Side-chain edits in a nanobody designed against XisI

A glutamate stood out on one helix of the bacterial protein XisI, its charged side chain set beside a nonpolar patch of alanines and isoleucines. This surface was the site for a designed nanobody of 115 residues.

Target sequence: MERISYSQIIQDILRNHSANDVANGTDVQLLFDAERHHYQVLNIGWKEQRRIYGVIIHVDIQDNKIWIQRDGTEIGIANELIAAGVPKEDIVLGFHAPYKRQFTDFAVG

Starting nanobody: QLQLVESGGGLVQAGGSMRLSCAASRNIGYLEMGWHRQAPGKQRELVAKIYLKWPYYADSVKGRFTISRDNTKNTVYLQMNSLKVEDTAVYYCAARWIIEKEWYWGQGTQVTVSS

This is the structural model for those sequences.
């Protein structure tokens, strides 16, 4: 059994991103489905006359691995997972086409 | 740009405790914070580091030292218990972006453990 579950690590990382993005003038929402292991950060609001609506970060847990489906951060969600102690073989860059994943240090699936 | 100011060092008897503090000049939310030490004639070595709430400790200090952080004060702490003479060193606060390999260093604070 892991000391800290991947679900909790993901949630803590994503909460830190929502807290640090408050100055953007939009609402940053956390959507966590811990039963099915879908975790998102959304940016929602208006800038002048333009609708702001989009997923900044999307992470899943599938087959005991962490799938990064979207990463709109500069720092890199994979880098934060490594800093939190997640081994590279448990991280999948889901935003890459499957054949591209072989050329990374991360898992292919 | 990033400035790190250590405090809390000094002289302490073996078996004693000491707490080091390090104040950062900017928000530490995306920084890996740490403490390194350098004894006379030895290379600087990592003692402990922390990202968010996830610490790492060198084997030589596990169970005796505790690293913690207070993001509201941009401060990281090293609680050192059960001190040994071999813990005598200059202790450096360190910080880096987790995507960078190089540390930013404080000026260091002397910790001397006497028997």
């Amino acid at each position: 059994m892991e000391r800290i579950s991947y679900s909790q690590i993901i949630q803590d990382i994503l909460r830190n991103h929502s807290a640090n993005d408050v100055a953007n003038g939009t609402d940053v929402q956390l959507l966590f489905d811990a039963e099915r292991h879908h975790y998102q950060v959304l940016n929602i609001g208006w800038k002048e006359q333009r609708r702001i609506y989009g997923v900044i970060i999307h992470v899943d847990i599938q087959d005991n691995k962490i799938w990064i489906q979207r990463d709109g951060t500069e720092i890199g969600i994979a880098n934060e997972l490594i800093a939190a102690g997640v081994p590279k073989e448990d991280i999948v860059l889901g935003f890459h086409a499957p054949y591209k994943r072989q050329f990374t240090d991360f898992a292919v699936g | 740009q990033l400035q790190l100011v250590e405090s809390g060092g000094g002289l302490v008897q073996a078996g004693g405790s000491m707490r080091l503090s390090c104040a950062a000049s900017r928000n530490i939310g995306y920084l890996e914070m740490g403490w390194h030490r350098q004894a006379p004639g030895k290379q600087r070595e990592l003692v402990a580091k922390i990202y968010l709430k996830w610490p790492y400790y060198a084997d030589s200090v596990k169970g005796r030292f505790t690293i913690s952080r207070d993001n509201t004060k941009n401060t990281v702490y090293l609680q050192m218990n059960s001190l040994k003479v071999e813990d005598t060193a200059v202790y450096y606060c360190a910080a880096r972006w987790i995507i960078e390999k190089e540390w930013y260093w404080g000026q260091g604070t002397q910790v001397t453990v006497s028997s």

Every structure and outcome here reflects a computational prediction of the interface, and none was measured in a laboratory. Residues are numbered sequentially along each chain, without an antibody numbering scheme.

The glutamate, target E80, was hydrogen-bonded to nanobody Y51 in CDR2. The next residues of that loop, L52, K53 and W54, lay along the target helix carrying D12, I13 and N16. Y30 of CDR1 met target H17, while I98 and I99 of CDR3 lay by target N79. This starting nanobody served as the first best design so far.

1. The first mutant changed Y to F at position 51 in CDR2. By the model's reckoning, it was a weaker binder than the best design so far, and it was set aside. The tyrosine had rested on target E80 and A83 and hydrogen-bonded to E80. The mutant could not be placed reliably, but phenylalanine lacks only the hydroxyl, so the loss of that bond was the likely cause.

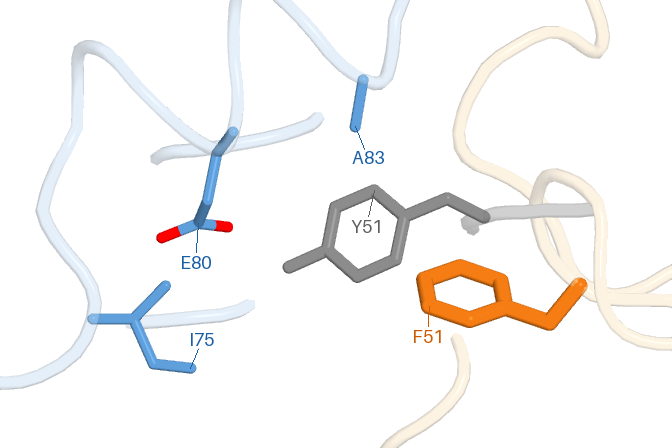
Y to F at position 51 near target I75, E80 and A83, with the old side chain gray, the new one orange and target residues blue. Throughout, dashed lines are the polar contacts of just the one model drawn; the text follows the consensus of the predictions, so the two can differ.

2. G to A at position 29 in CDR1 was combined with Y to F at position 51. In silico, the pair lowered affinity sharply and was dropped. The glycine had only grazed target N16. Since the loss exceeded that from phenylalanine alone, alanine probably added a cost, perhaps by restricting the loop's backbone.

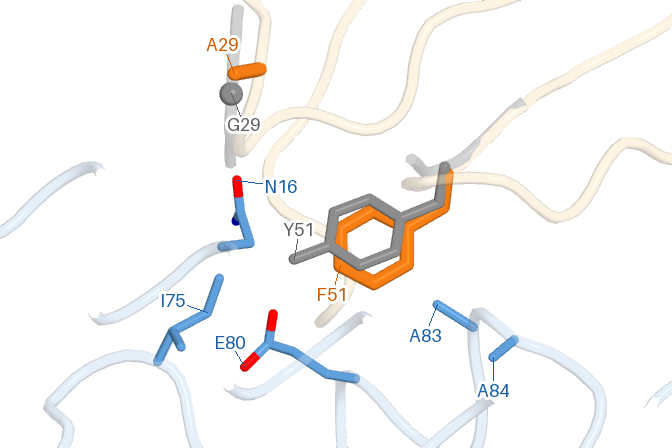
Y to F at position 51 and G to A at position 29, overlaid on the earlier pose near target N16, E80 and A83.

3. Y to S at position 30 in CDR1 came with I to Y at position 98 in CDR3. The prediction flagged a large affinity loss, and neither edit was kept. Nanobody Y30 had hydrogen-bonded to target H17 and lain against H17, N20 and I75, while nanobody I98 had covered target I75, N79, E80 and A83. Serine may have left a gap and tyrosine may have crowded its site, but the effects could not be separated.

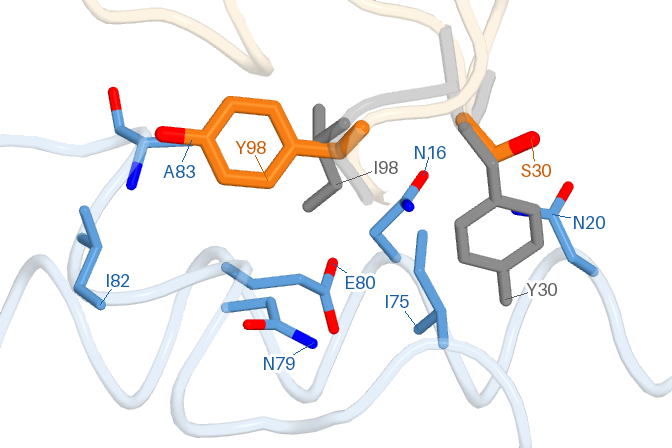
I to Y at position 98 and Y to S at position 30, overlaid on the earlier pose near target N20, I75 and N79.

4. W to D at position 54 in CDR2, assessed against the target, gave a predicted loss in affinity and was discarded. The tryptophan had spread over target I4, I9, D12, I13 and A84. No dependable pose emerged, but aspartate would cover little of this largely nonpolar patch and would bring a like charge near target D12.

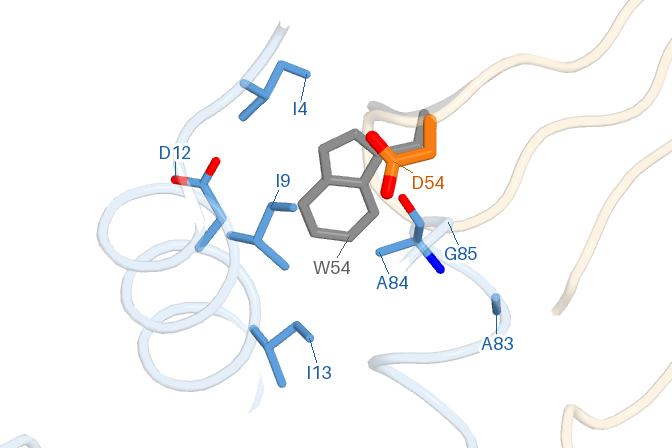
W to D at position 54, overlaid on the earlier pose near target I9, D12, I13 and A84.

5. This mutant changed K to N at position 53 in CDR2 and I to R at position 98. The model judged it a weaker binder, so the best design so far stood. Asparagine could not reproduce the lysine's salt bridge to target D12, and arginine put a long, charged chain where isoleucine had met target I75 and A83. Either edit could have been responsible.

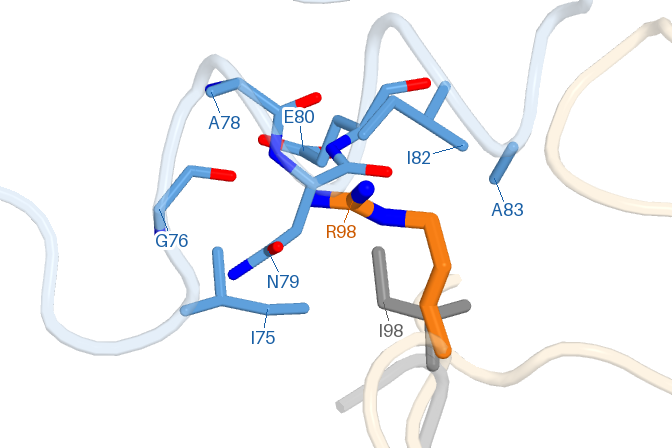
I to R at position 98, overlaid on the earlier pose near target I75, N79, E80 and A83.

6. L to R at position 52 in CDR2 was paired with I to R at position 99 in CDR3. The edits were expected to lower affinity greatly and were left behind. The leucine had nestled against target I13 and N16, and the isoleucine against target N79. Burying charge at either uncharged spot would plausibly be costly, though neither edit was tested alone.

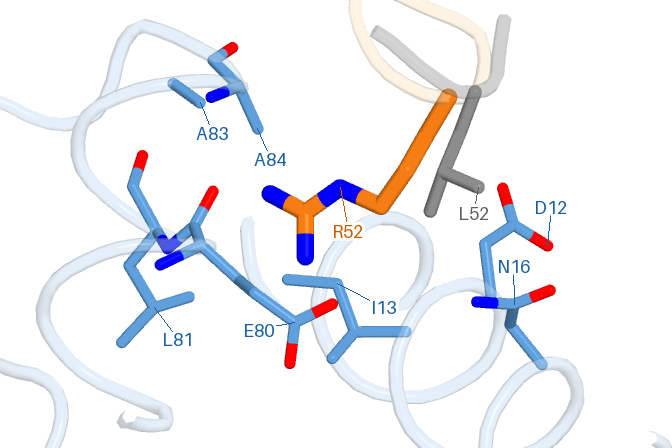
L to R at position 52, overlaid on the earlier pose near target D12, I13 and N16.

7. Y to R at position 51 together with W to D at position 54 was flagged for a large predicted loss and was not retained. The mutant lacked both CDR2 rings that had covered target A83, A84 and their neighbours. Arginine could in principle pair with target E80, but nothing suggested that it compensated.

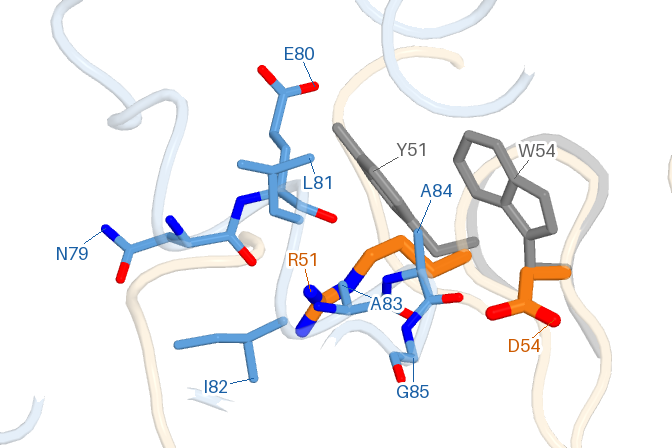
W to D at position 54 and Y to R at position 51, overlaid on the earlier pose near target E80, A83 and A84.

8. Y to H at position 51 gave a large loss in computed affinity and was rejected. Histidine is aromatic and can donate a hydrogen bond, but it is shorter than tyrosine. It may have been unable to reach target E80 while resting on A83, although its placement was too uncertain to tell.

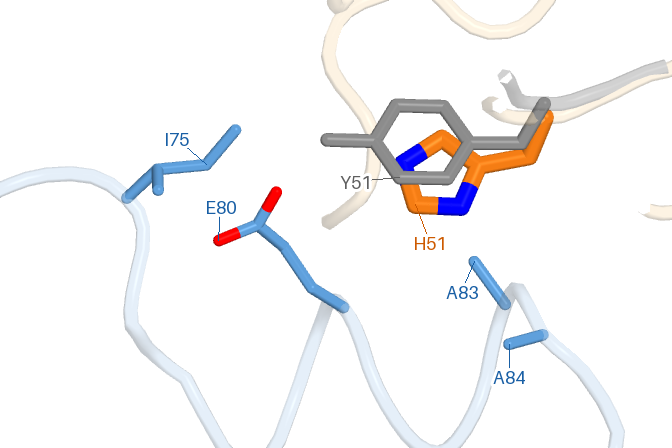
Y to H at position 51, overlaid on the earlier pose near target E80, A83 and A84.

9. W to I at position 54 accompanied I to V at position 98. By the model's estimate, this was a far weaker binder, and it went no further. Both edits preserved nonpolar character but removed bulk, one over target I9 and I13 and the other over target I75 and A83. Hydrophobicity alone therefore seemed insufficient at one or both positions.

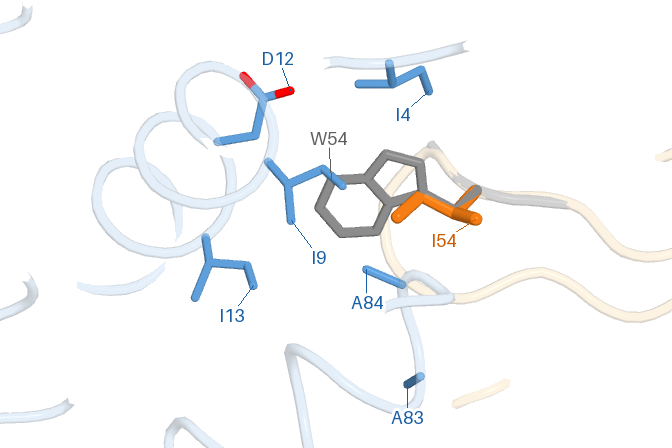
W to I at position 54, overlaid on the earlier pose near target I4, I9, I13 and A84.

10. G to A at position 29 was next joined to W to D at position 54. In silico, affinity fell steeply, and both edits were dropped. As in mutant 2, adding the alanine deepened the loss seen with the other edit alone. The glycine's faint contact with target N16 did not explain this, leaving backbone geometry as a possible reason.

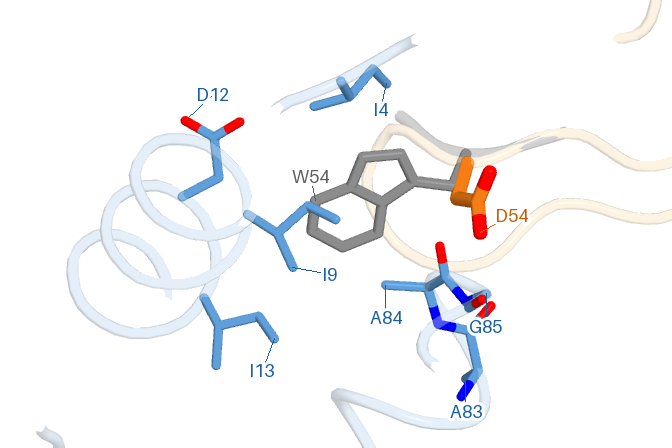
W to D at position 54, overlaid on the earlier pose beside target I4, I9, D12 and I13.

11. I to N at position 98 was flagged for a predicted affinity loss and was set aside. Asparagine is close to isoleucine in size, but its amide prefers water or a hydrogen-bond partner. This single edit suggested that the surface formed by target I75, N79, E80 and A83 favored a nonpolar side chain.

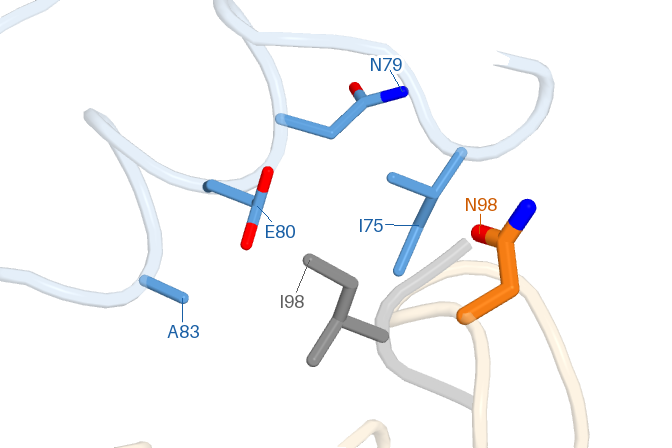
I to N at position 98, overlaid on the earlier pose near target I75, N79, E80 and A83.

12. W to R at position 54, modelled against the target, lost affinity and was not kept. Arginine offered length and a charge complementary to target D12. With both acidic and basic replacements faring worse, the tryptophan's broad ring over target I9, I13 and A84 appeared to matter more than charge.

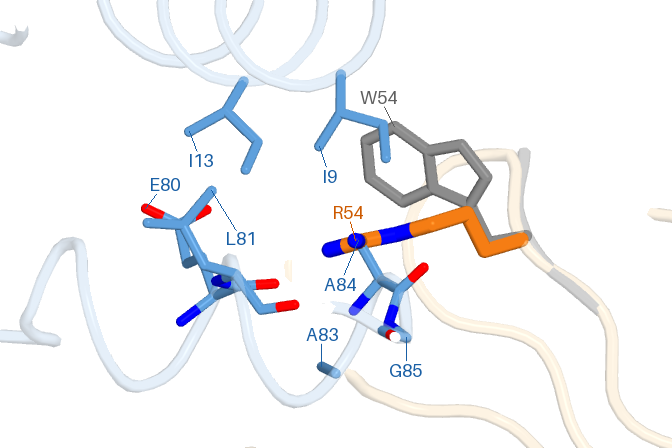
W to R at position 54, overlaid on the earlier pose near target I9, I13, E80 and A84.

13. Y to Q at position 51 made, by the model's reckoning, a far weaker binder than the best design so far, which remained the starting nanobody. Glutamine can donate a hydrogen bond but has no ring to lay on target E80 and A83. Together with the phenylalanine and histidine mutants, this implied a need for tyrosine's ring, hydroxyl and reach in combination.

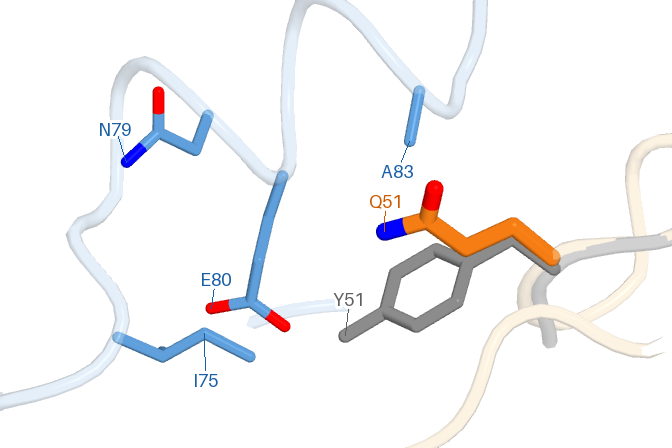
Y to Q at position 51, overlaid on the earlier pose near target N79, E80 and A83.

14. K to S at position 53 raised affinity in silico, and the mutant became the best design so far. The lysine had leaned on target D12 and formed a salt bridge with it, whereas serine scarcely reached that residue. The contacts did not explain the gain, but this salt bridge was evidently dispensable in the model.

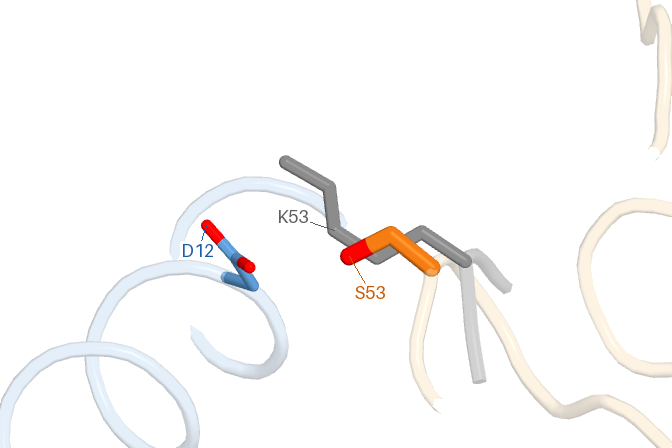
K to S at position 53 beside target D12.

15. With nanobody S53 in place, the next edit was Y to I at position 30. The prediction flagged a large affinity loss, so tyrosine stayed. It had hydrogen-bonded to target H17 and pressed against H17 and I75. Isoleucine's side chain cannot make that bond, and its short, branched shape probably spanned those residues poorly.

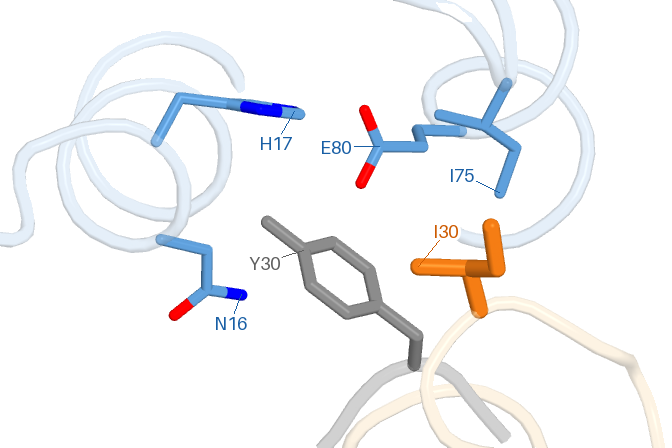
Y to I at position 30 near target N16, H17 and I75.

16. S to R at position 53 was combined with I to P at position 98. The mutant showed a predicted gain in affinity and became the best design so far. Arginine restored a salt bridge to target D12, and proline, compact and nonpolar, kept the isoleucine's contacts with target I75, N79, E80 and A83. Elsewhere, nanobody E32 settled against target A83, while nanobody I99 lost a contact with target I75. Proline may have stiffened CDR3, but neither edit could be credited alone.

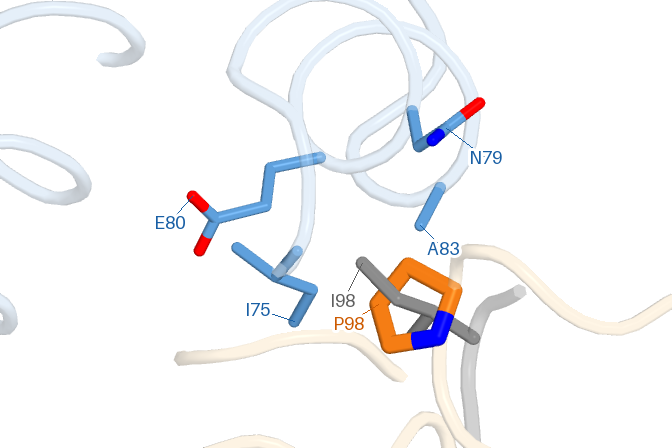
I to P at position 98 near target I75, N79, E80 and A83.

17. W to D at position 54 was tried again, now alongside nanobody R53 and P98. The model rated it a far weaker binder, and tryptophan was retained. Here the ring had lain on target Q8, I9, D12 and A84 and hydrogen-bonded to D12. Aspartate would presumably give up that coverage and repel the acidic partner.

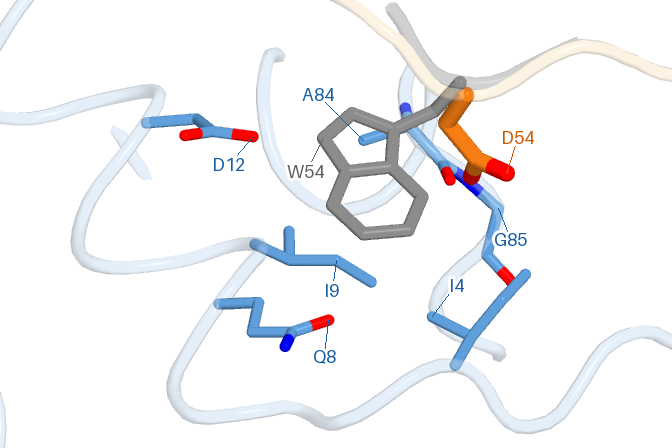
W to D at position 54, overlaid on the earlier pose near target Q8, I9, D12 and A84.

18. E to R at position 32 in CDR1 was expected to lower affinity greatly and was discarded. The glutamate had rested on target A83, a contact that hardly explained so large an effect, and the mutant had no trustworthy pose. The longer, oppositely charged arginine may have disturbed the neighbouring loops.

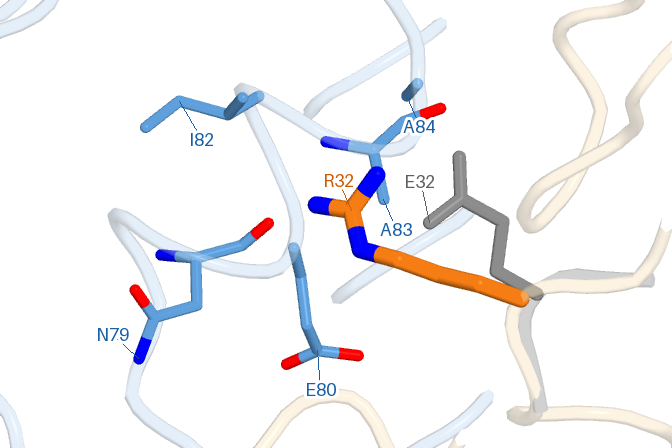
E to R at position 32, overlaid on the earlier pose near target N79, E80 and A83.

19. I to G at position 99 in CDR3 was flagged for a predicted affinity gain and was carried forward. The isoleucine had sat against target N79, which glycine only brushed. Reduced contact did not account for the improvement, but glycine's flexibility may have eased the loop beside nanobody P98.

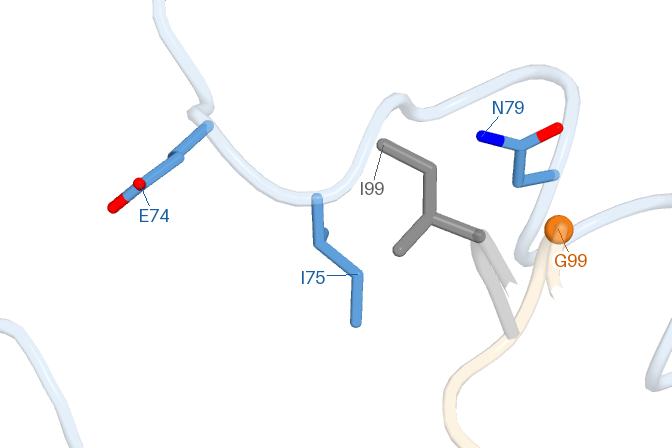
I to G at position 99 near target E74, I75 and N79.

Mutant 19 was the best design overall. It differed from the start by K to R at position 53, I to P at position 98 and I to G at position 99. Its interface was modelled with confidence, and it was predicted to bind far better than the starting nanobody.

Final nanobody: QLQLVESGGGLVQAGGSMRLSCAASRNIGYLEMGWHRQAPGKQRELVAKIYLRWPYYADSVKGRFTISRDNTKNTVYLQMNSLKVEDTAVYYCAARWPGEKEWYWGQGTQVTVSS

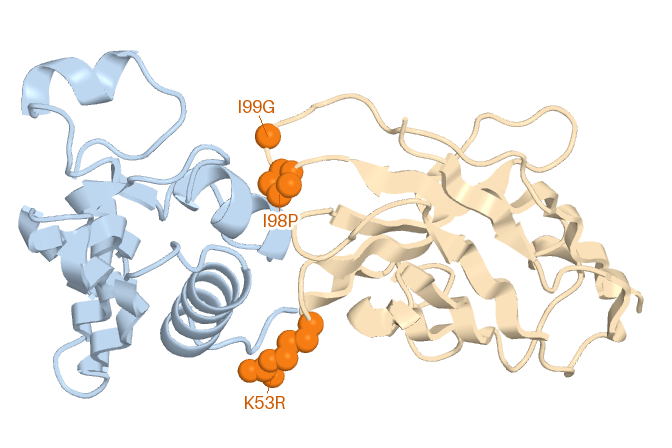
The whole final complex, with the target pale blue, the nanobody pale orange and the side chains that differ from the start shown as orange spheres.

For this target, the predictions favored a binder built around three aromatic residues. In the final model, nanobody Y30 hydrogen-bonded to target H17 and D21, nanobody Y51 bonded to target E80 while covering A83 and A84, and nanobody W54 lay across target Q8, I9 and A84 while bonding to D12. Nonpolar side chains supported them, with leucine at position 52 against target I13 and proline at position 98 against target I75 and A83.

Around this core, the predictions favored glycine at position 99 and at position 29, whose backbone hydrogen-bonded to target N16, along with glutamate over arginine at position 32. Position 53 was more permissive, accepting serine or, in company with P98, an arginine paired with target D12. The predictions argued against replacing any of the three aromatics, making position 98 polar, or introducing charge over the target's nonpolar patches.